User: The target is the bacterial cell filamentation protein Fic, or possibly one domain of it, and the binder is a nanobody.

Target: MYEAVNRSLDIYLEALAGKEQEKVLQKKPVLKIGELAKLVAETVPTIRHWTKAGLLSVANYSPGGYQLYSQDQVVVIKKIRKLQQQDRLTIAEIKKALEKDSQL

Starting nanobody: QVQLQESGGGLVQPGGSLRLSCAASGSIYEILDEGWYRQTPGNQRELVATITFVGRTNYADSLKGRFTISRENAENTVYLQMNSLKPEDTAIYYCKYEALDLGLNEVDYWGQGTQVTVSS

Folding the sequences together gives this model.
């Protein structure tokens, strides 16, 4: 009983803190790769992989050389997830679908 | 304020056809998926058809190719063409949009439903 209540409270507090950080990140005009990964609930290696594969675009680089992503890449990531939910698509198939949608 | 307006339901004889439409208005940032669901009294809402932002469709197996989902992108409207209607197709039909709101949060929008009645 006591341990179960404490675990439930900890889960709730972590969720609340995550929501507050998400609100801050949603307002930034550009995001570092770690910030983007956190905002969209993906890993940094996944974001890096999708960027290298040409699914995501870097908008700019910081003075320190960090990759910066604009908020529109959040939408691209959501679309990648939607496409993956329906079929096992290759990266090439996902890229083709995204290009047709945006007419890149 | 997102609003879904369904139309095209009504009374039809067995073997007949109806075309449902659902137009979305209001502040939607991006549409990811659109679909039609139906529900009879005392039962859970069941999938009829979906169409993704890239035009890929999915249908419930039980429909045997009698229903076709389509989309008019310029009008933010999704359609369901229902042919060879049977009494068991009698239900309330709901449209659903899976979308991103202006804050880029994933949101499901549902219509109020339109009645389809198939009887002689």
């Amino acid at each position: 009983m006591y341990e179960a209540v404490n675990r439930s409270l900890d889960i709730y507090l972590e969720a609340l803190a995550g929501k507050e950080q998400e609100k801050v990140l949603q307002k930034k005009p550009v995001l570092k790769i770690g910030e983007l990964a956190k905002l969209v609930a993906e890993t940094v290696p996944t974001i890096r992989h999708w960027t290298k594969a040409g699914l995501l675009s870097v908008a700019n680089y910081s003075p320190g050389g960090y990759q910066l992503y604009s908020q529109d890449q959040v939408v691209v990531i959501k679309k990648i997830r939607k496409l993956q939910q329906q079929d096992r698509l290759t990266i090439a198939e996902i890229k083709k679908a995204l290009e047709k949608d945006s007419q890149l | 304020q997102v609003q879904l307006q369904e139309s095209g339901g009504g009374l039809v004889q067995p073997g007949g056809s109806l075309r449902l439409s659902c137009a979305a208005s209001g502040s939607i940032y991006e549409i990811l998926d659109e679909g039609w669901y139906r529900q009879t009294p005392g039962n859970q809402r069941e999938l009829v058809a979906t169409i993704t932002f890239v035009g890929r469709t999915n249908y419930a197996d039980s429909l045997k190719g009698r229903f076709t989902i389509s989309r008019e992108n310029a009008e933010n409207t999704v359609y369901l063409q229902m042919n060879s209607l049977k009494p068991e197709d009698t239900a309330i039909y709901y449209c659903k949009y899976e979308a991103l709101d202006l804050g880029l949060n994933e949101v499901d929008y549902w219509g109020q439903g339109t009645q389809v009645t198939v009887s002689s």

What does the site look like?

Model: It is mostly helical. One target helix presents Val74, Val75 and Leu83 among Lys78, Lys79, Lys82 and Gln86. Gln26, Asp101 and the loop residue Asp87 lie around them. Numbering runs sequentially along each chain, with no antibody scheme. All structures and binding outcomes here are computer predictions, not measurements.

User: The starting nanobody is the parent sequence. Its Leu32, in CDR1, rests against the target's Lys82, and Leu104, in CDR3, covers Val74 and Val75. What does L32I+L104I do?

Model: Computed binding goes down sharply, and the model cannot place the mutant reliably. Isoleucine is just as hydrophobic but branches nearer the backbone, so shape may matter. Either mutation could be responsible.

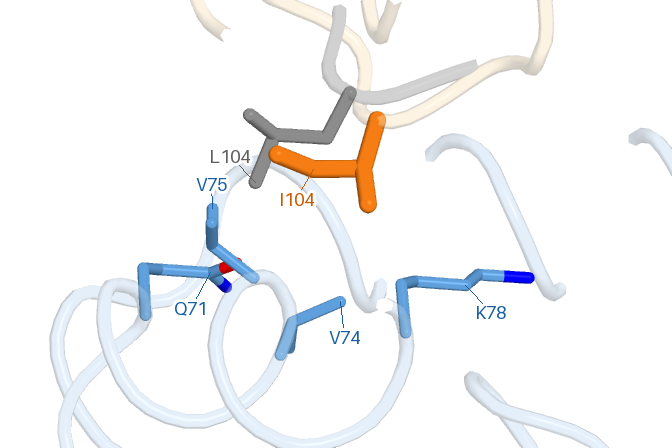
L104I is shown near the target's Gln71, Val74, Val75 and Lys78, with the old side chain gray, the new one orange and target residues blue. Each close-up shows one of several predicted models, with close polar atoms joined by dashes; the text counts only contacts that most of the models share.

User: What about L104D, changing only the leucine over those target valines?

Model: That takes computed binding down. Asp104 keeps contact with Val74 but not Val75, and the binder's Glu106 loses its salt bridge to the target's Lys78. A short, charged side chain is probably a poor cover for this nonpolar patch.

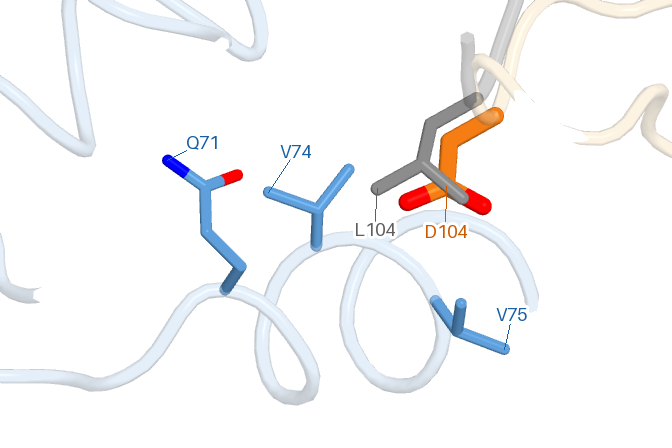
L104D is shown with the target's Gln71, Val74 and Val75.

User: How does L32Q fare, replacing the leucine against the target's Lys82?

Model: Computed binding falls steeply, with no dependable docked structure. Lysine has a long hydrocarbon stem beneath its charge, which leucine may suit better than a polar amide does.

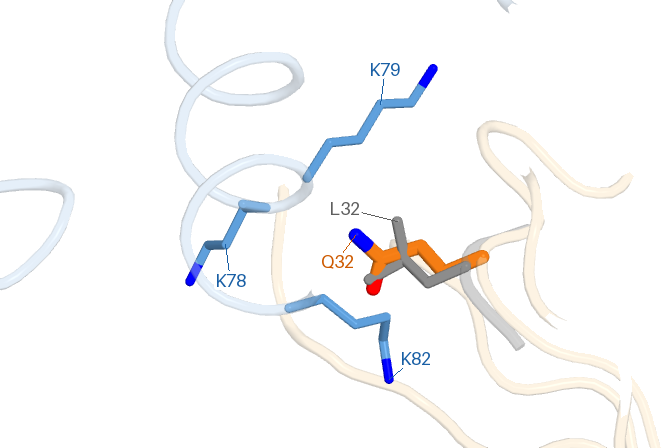
L32Q appears beside the target's Lys78, Lys79 and Lys82.

User: And L32V, at that same contact with Lys82?

Model: Again computed binding goes far down, and the binding mode is uncertain. Being nonpolar is evidently not enough. Valine is shorter and branches earlier, so the position seems to need leucine's reach and shape too.

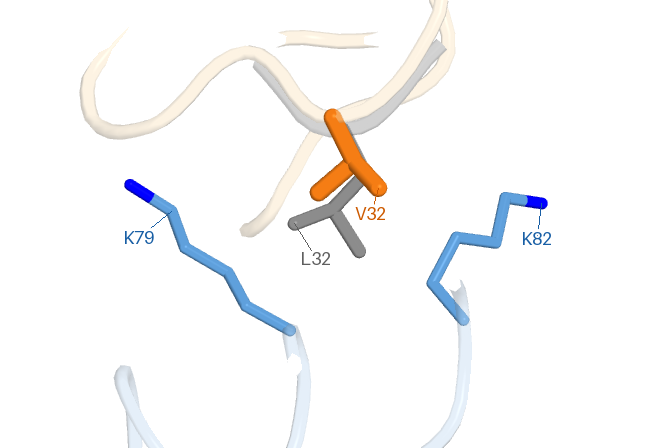
L32V is drawn with the target's Lys79 and Lys82.

User: Phe53, in CDR2, lies against the target's Lys79, Lys82, Leu83 and Asp101. What happens with F53E?

Model: There is a large drop in computed binding, and no trustworthy complex emerges. Glutamate could in principle pair with the lysines, but it gives up the ring's broad surface and brings negative charge near Asp101. Both may contribute.

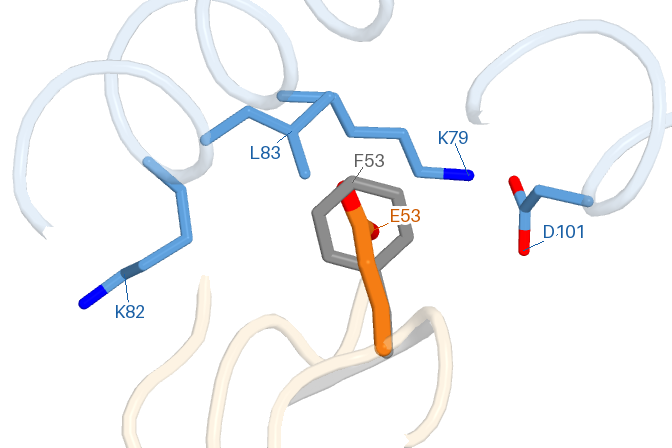
F53E, laid onto the parent's pose, is shown with the target's Lys79, Lys82, Leu83 and Asp101.

User: Thr52, also in CDR2, only grazes the target's Gln86. What about T52N?

Model: Computed binding goes up, and this mutant becomes the parent sequence. Asn52 sits against Gln86 and hydrogen bonds to it, as the binder's Asp33 now does too, although Val54 leaves the target's Leu83. Asparagine's amide reaches farther than threonine's hydroxyl, which probably helps it meet the glutamine.

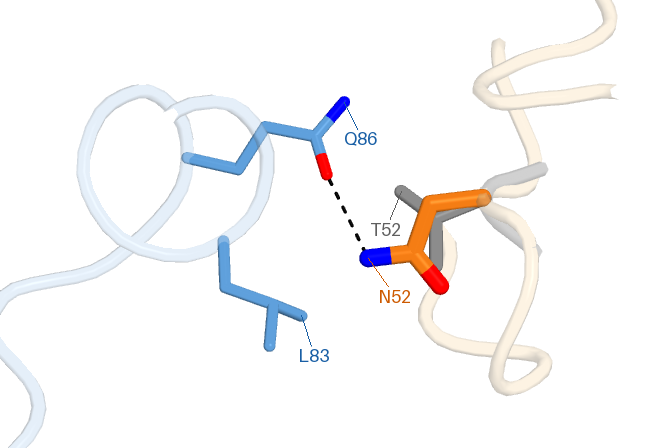
T52N is shown near the target's Leu83 and Gln86.

User: Leu100, in CDR3, nestles against the target's Val75 and Lys78. How does L100N do?

Model: It sends computed binding down a long way, leaving the nanobody without a credible placement. Asparagine is similar in size but polar, and a valine and a lysine stem likely call for a hydrophobic partner.

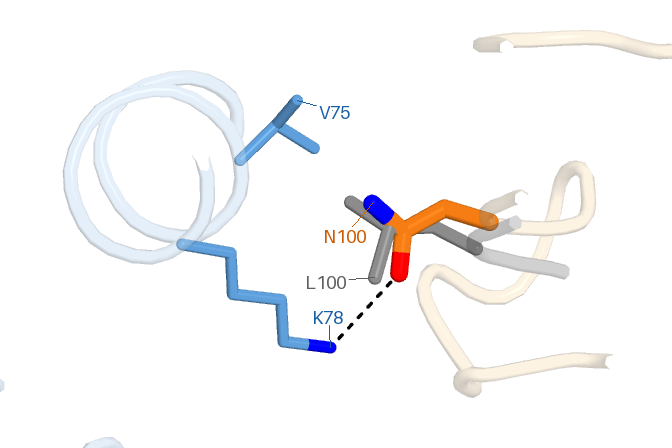
L100N appears with the target's Val75 and Lys78.

User: Asp33, in CDR1, forms a salt bridge with the target's Lys82 and a hydrogen bond with Gln86. Arg56, in CDR2, touches and pairs with Asp87. What does D33I+R56K do?

Model: Up goes computed binding, so both mutations enter the parent sequence. Ile33 lies against Lys82 and Gln86, while Lys56 keeps the salt bridge to Asp87. Nearby contacts shift, with the binder's Phe53 leaving Lys82. Nonpolar contact may adequately replace the charge pair at position 33, but neither mutation can be credited alone.

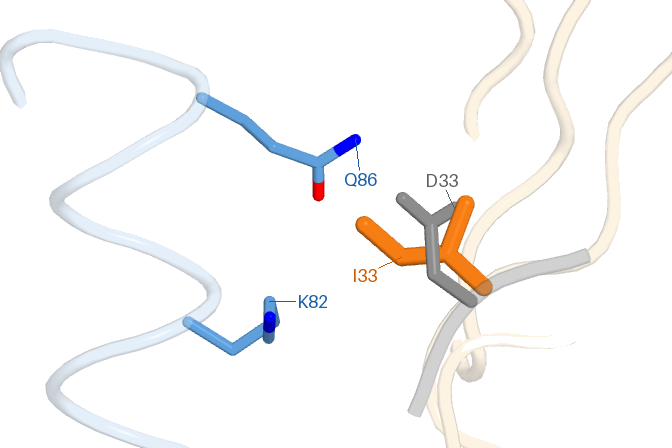
D33I is drawn beside the target's Lys82 and Gln86.

User: In this parent, Glu106 of CDR3 makes a salt bridge with the target's Lys82. What about E106L?

Model: Computed binding goes down. Leu106 hardly reaches Lys82, and the binder's Val54 loses contact with the target's Asp101. The likely cost is a lost charge pair with little packing in return.

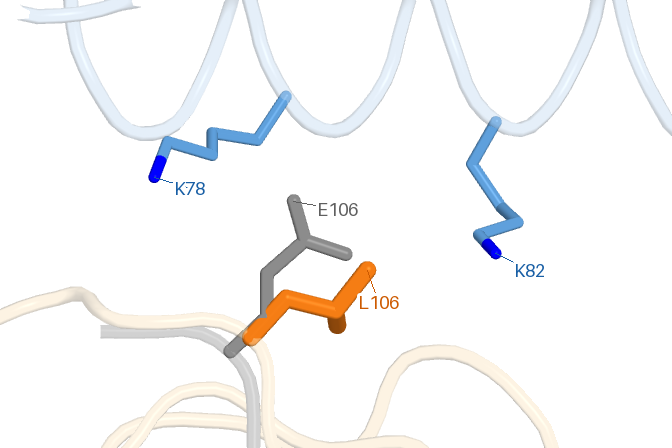
E106L is shown with the target's Lys78 and Lys82.

User: Phe53 now contacts the target's Lys79, Leu83 and Asp101. How does F53L compare?

Model: Computed binding drops substantially. Leu53 holds on to Lys79 and Leu83 but misses Asp101. The binder's Asn52 switches its hydrogen bond from Gln86 to Asp87, Leu32 leaves Lys79, and Val54 loses a backbone hydrogen bond to the target's Lys100. The larger, flat ring may hold the surrounding contacts in register.

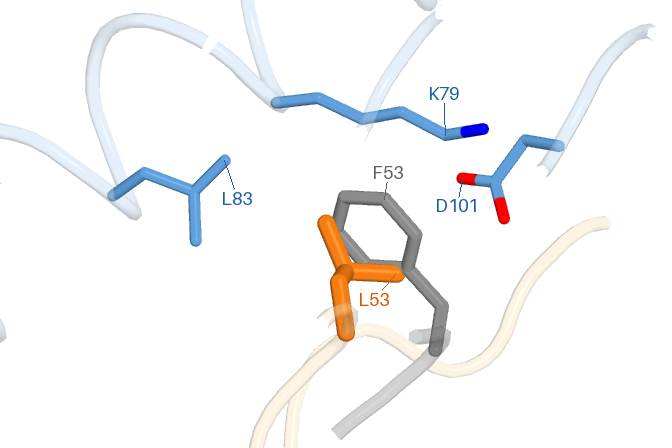
F53L appears among the target's Lys79, Leu83 and Asp101.

User: Leu104 covers the target's Val74 and Val75, and makes a backbone hydrogen bond with Lys78. What happens with L104Y?

Model: Computed binding is essentially unchanged, and the parent sequence keeps leucine. Tyr104 preserves those contacts and also reaches the target's Gln71. A ring apparently covers the valines about as well, with no evident benefit from the extra contact.

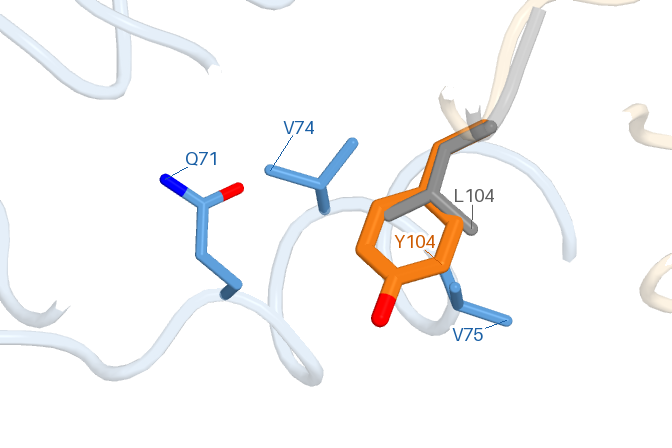
L104Y is shown with the target's Gln71, Val74 and Val75.

User: And F53I, replacing the ring that meets the target's Lys79, Leu83 and Asp101?

Model: A steep fall in computed binding follows. Like leucine, Ile53 retains Lys79 and Leu83 but not Asp101. The binder's Leu32 again leaves Lys79, and Val54 loses its hold on the target's Lys100 and Asp101. Smaller aliphatic side chains seem unable to span what the ring does.

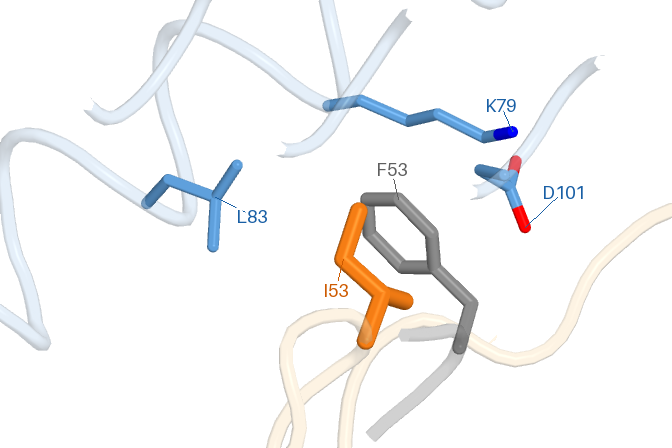
F53I is drawn with the target's Lys79, Leu83 and Asp101.

User: Leu32 touches both Lys79 and Lys82 of the target in the current parent. What does L32Q do here?

Model: Computed binding goes down heavily, as it does in the starting nanobody, and the model settles on no convincing arrangement. The preference for leucine persists despite the mutations nearby, probably because it fits against the lysine stems.

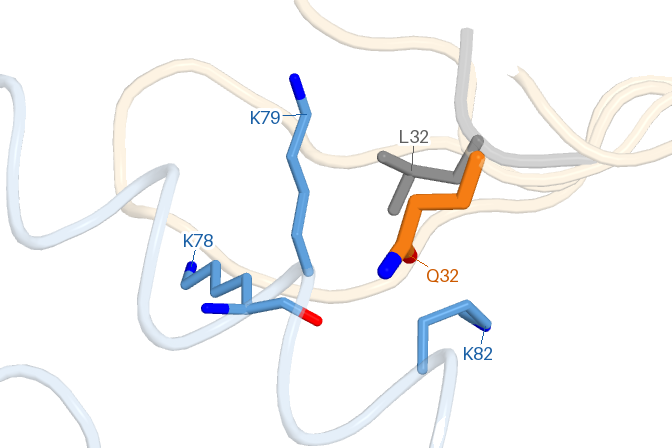
L32Q, laid onto the parent's pose, is shown with the target's Lys78, Lys79 and Lys82.

User: Glu98, in CDR3, has a salt bridge to the target's Lys82, and Leu104 still meets Val74, Val75 and Lys78. What about E98A+L104Y?

Model: Computed binding plunges, and the mutant has no reliable pose. Because L104Y alone is neutral in this same parent, E98A is the likely cause. Alanine cannot pair with Lys82, which suggests that this salt bridge matters.

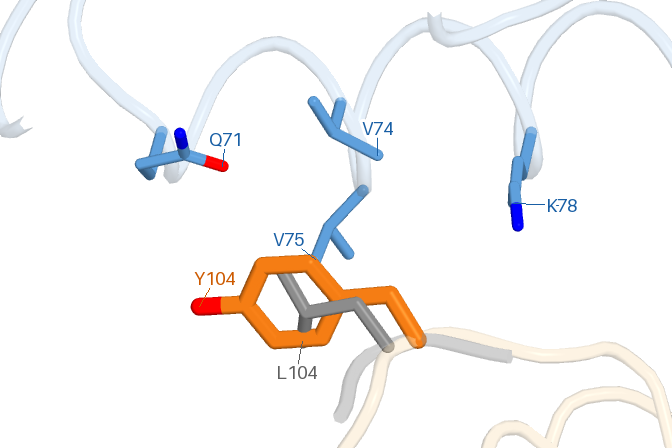
L104Y appears near the target's Gln71, Val74, Val75 and Lys78.

User: Gly103, in CDR3, just brushes the target's Gln26. How does G103N fare?

Model: This moves computed binding up, and the mutant becomes the parent sequence. Asn103 gains a backbone hydrogen bond with Gln26, and the binder's Glu106 now also leans on Lys78. Replacing a flexible glycine may steady the loop in a shape that suits these contacts.

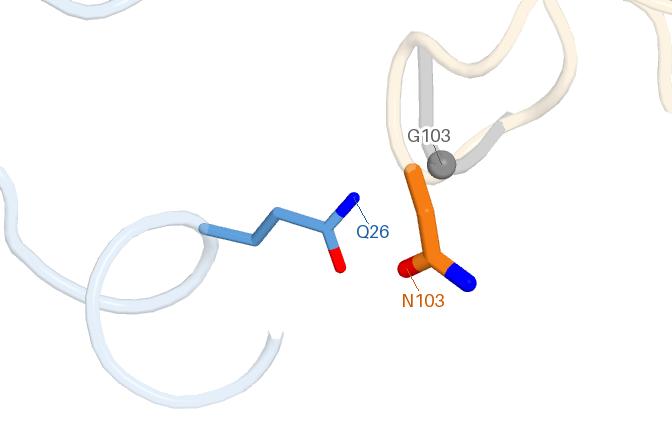
G103N is shown beside the target's Gln26.

User: Ile33 rests on the target's Lys82 and Gln86, and Lys56 pairs with Asp87. What does I33E+K56S do?

Model: Computed binding goes down, so the parent sequence stands. Glu33 forms a salt bridge with Lys82 and a hydrogen bond with Gln86, while Ser56 scarcely contacts Gln86 or Asp87. The cost could come from losing the Asp87 charge pair, losing isoleucine's nonpolar surface, or both.

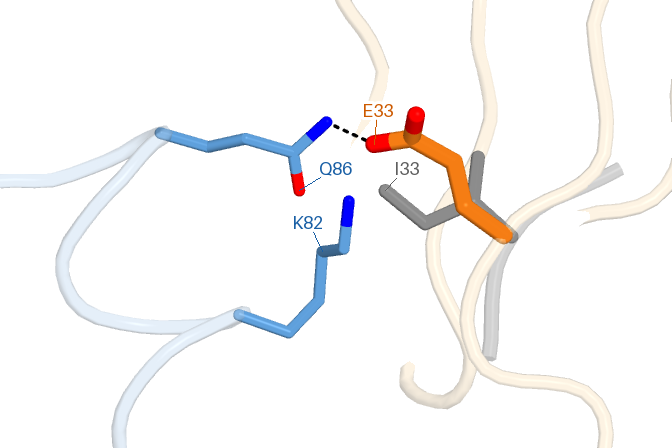
I33E is drawn with the target's Lys82 and Gln86.

User: Which design comes out best overall?

Model: It is the one carrying D33I+T52N+R56K+G103N. Its computed binding is far above that of the starting nanobody, and its interface is predicted with confidence.

Final nanobody: QVQLQESGGGLVQPGGSLRLSCAASGSIYEILIEGWYRQTPGNQRELVATINFVGKTNYADSLKGRFTISRENAENTVYLQMNSLKPEDTAIYYCKYEALDLNLNEVDYWGQGTQVTVSS

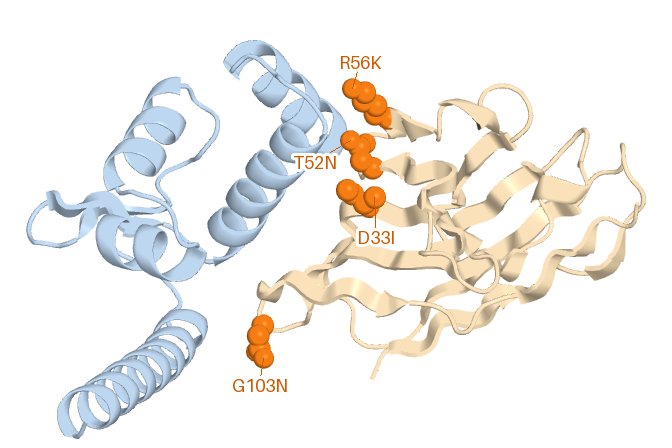
The whole final complex is shown with the target pale blue, the binder pale orange and the side chains that differ from the start as orange spheres.

User: What does this target want from a binder?

Model: The predictions favor well-fitted hydrophobic side chains along its lysine-rich helix. That means the binder's Leu32 against Lys79 and Lys82, the Phe53 ring across Lys79, Leu83 and Asp101, and Leu100 against Val75 and Lys78. Position 104, over Val74 and Val75, accepts leucine or tyrosine.

Around that core, they favor the binder's Glu98 and Glu106 pairing with Lys82, Asn52 hydrogen bonding to Gln86, and Asn103 by Gln26. Ile33 and Lys56 are favored as a pair, with the lysine facing the target's Asp87.

They argue against polar or charged replacements at binder positions 32, 53, 100 and 104, valine at 32, smaller aliphatic side chains at 53, and removing the acid at 98 or 106. Nearby target lysines are not enough reason to add an acid, since their nonpolar stems appear to matter as well as their charges.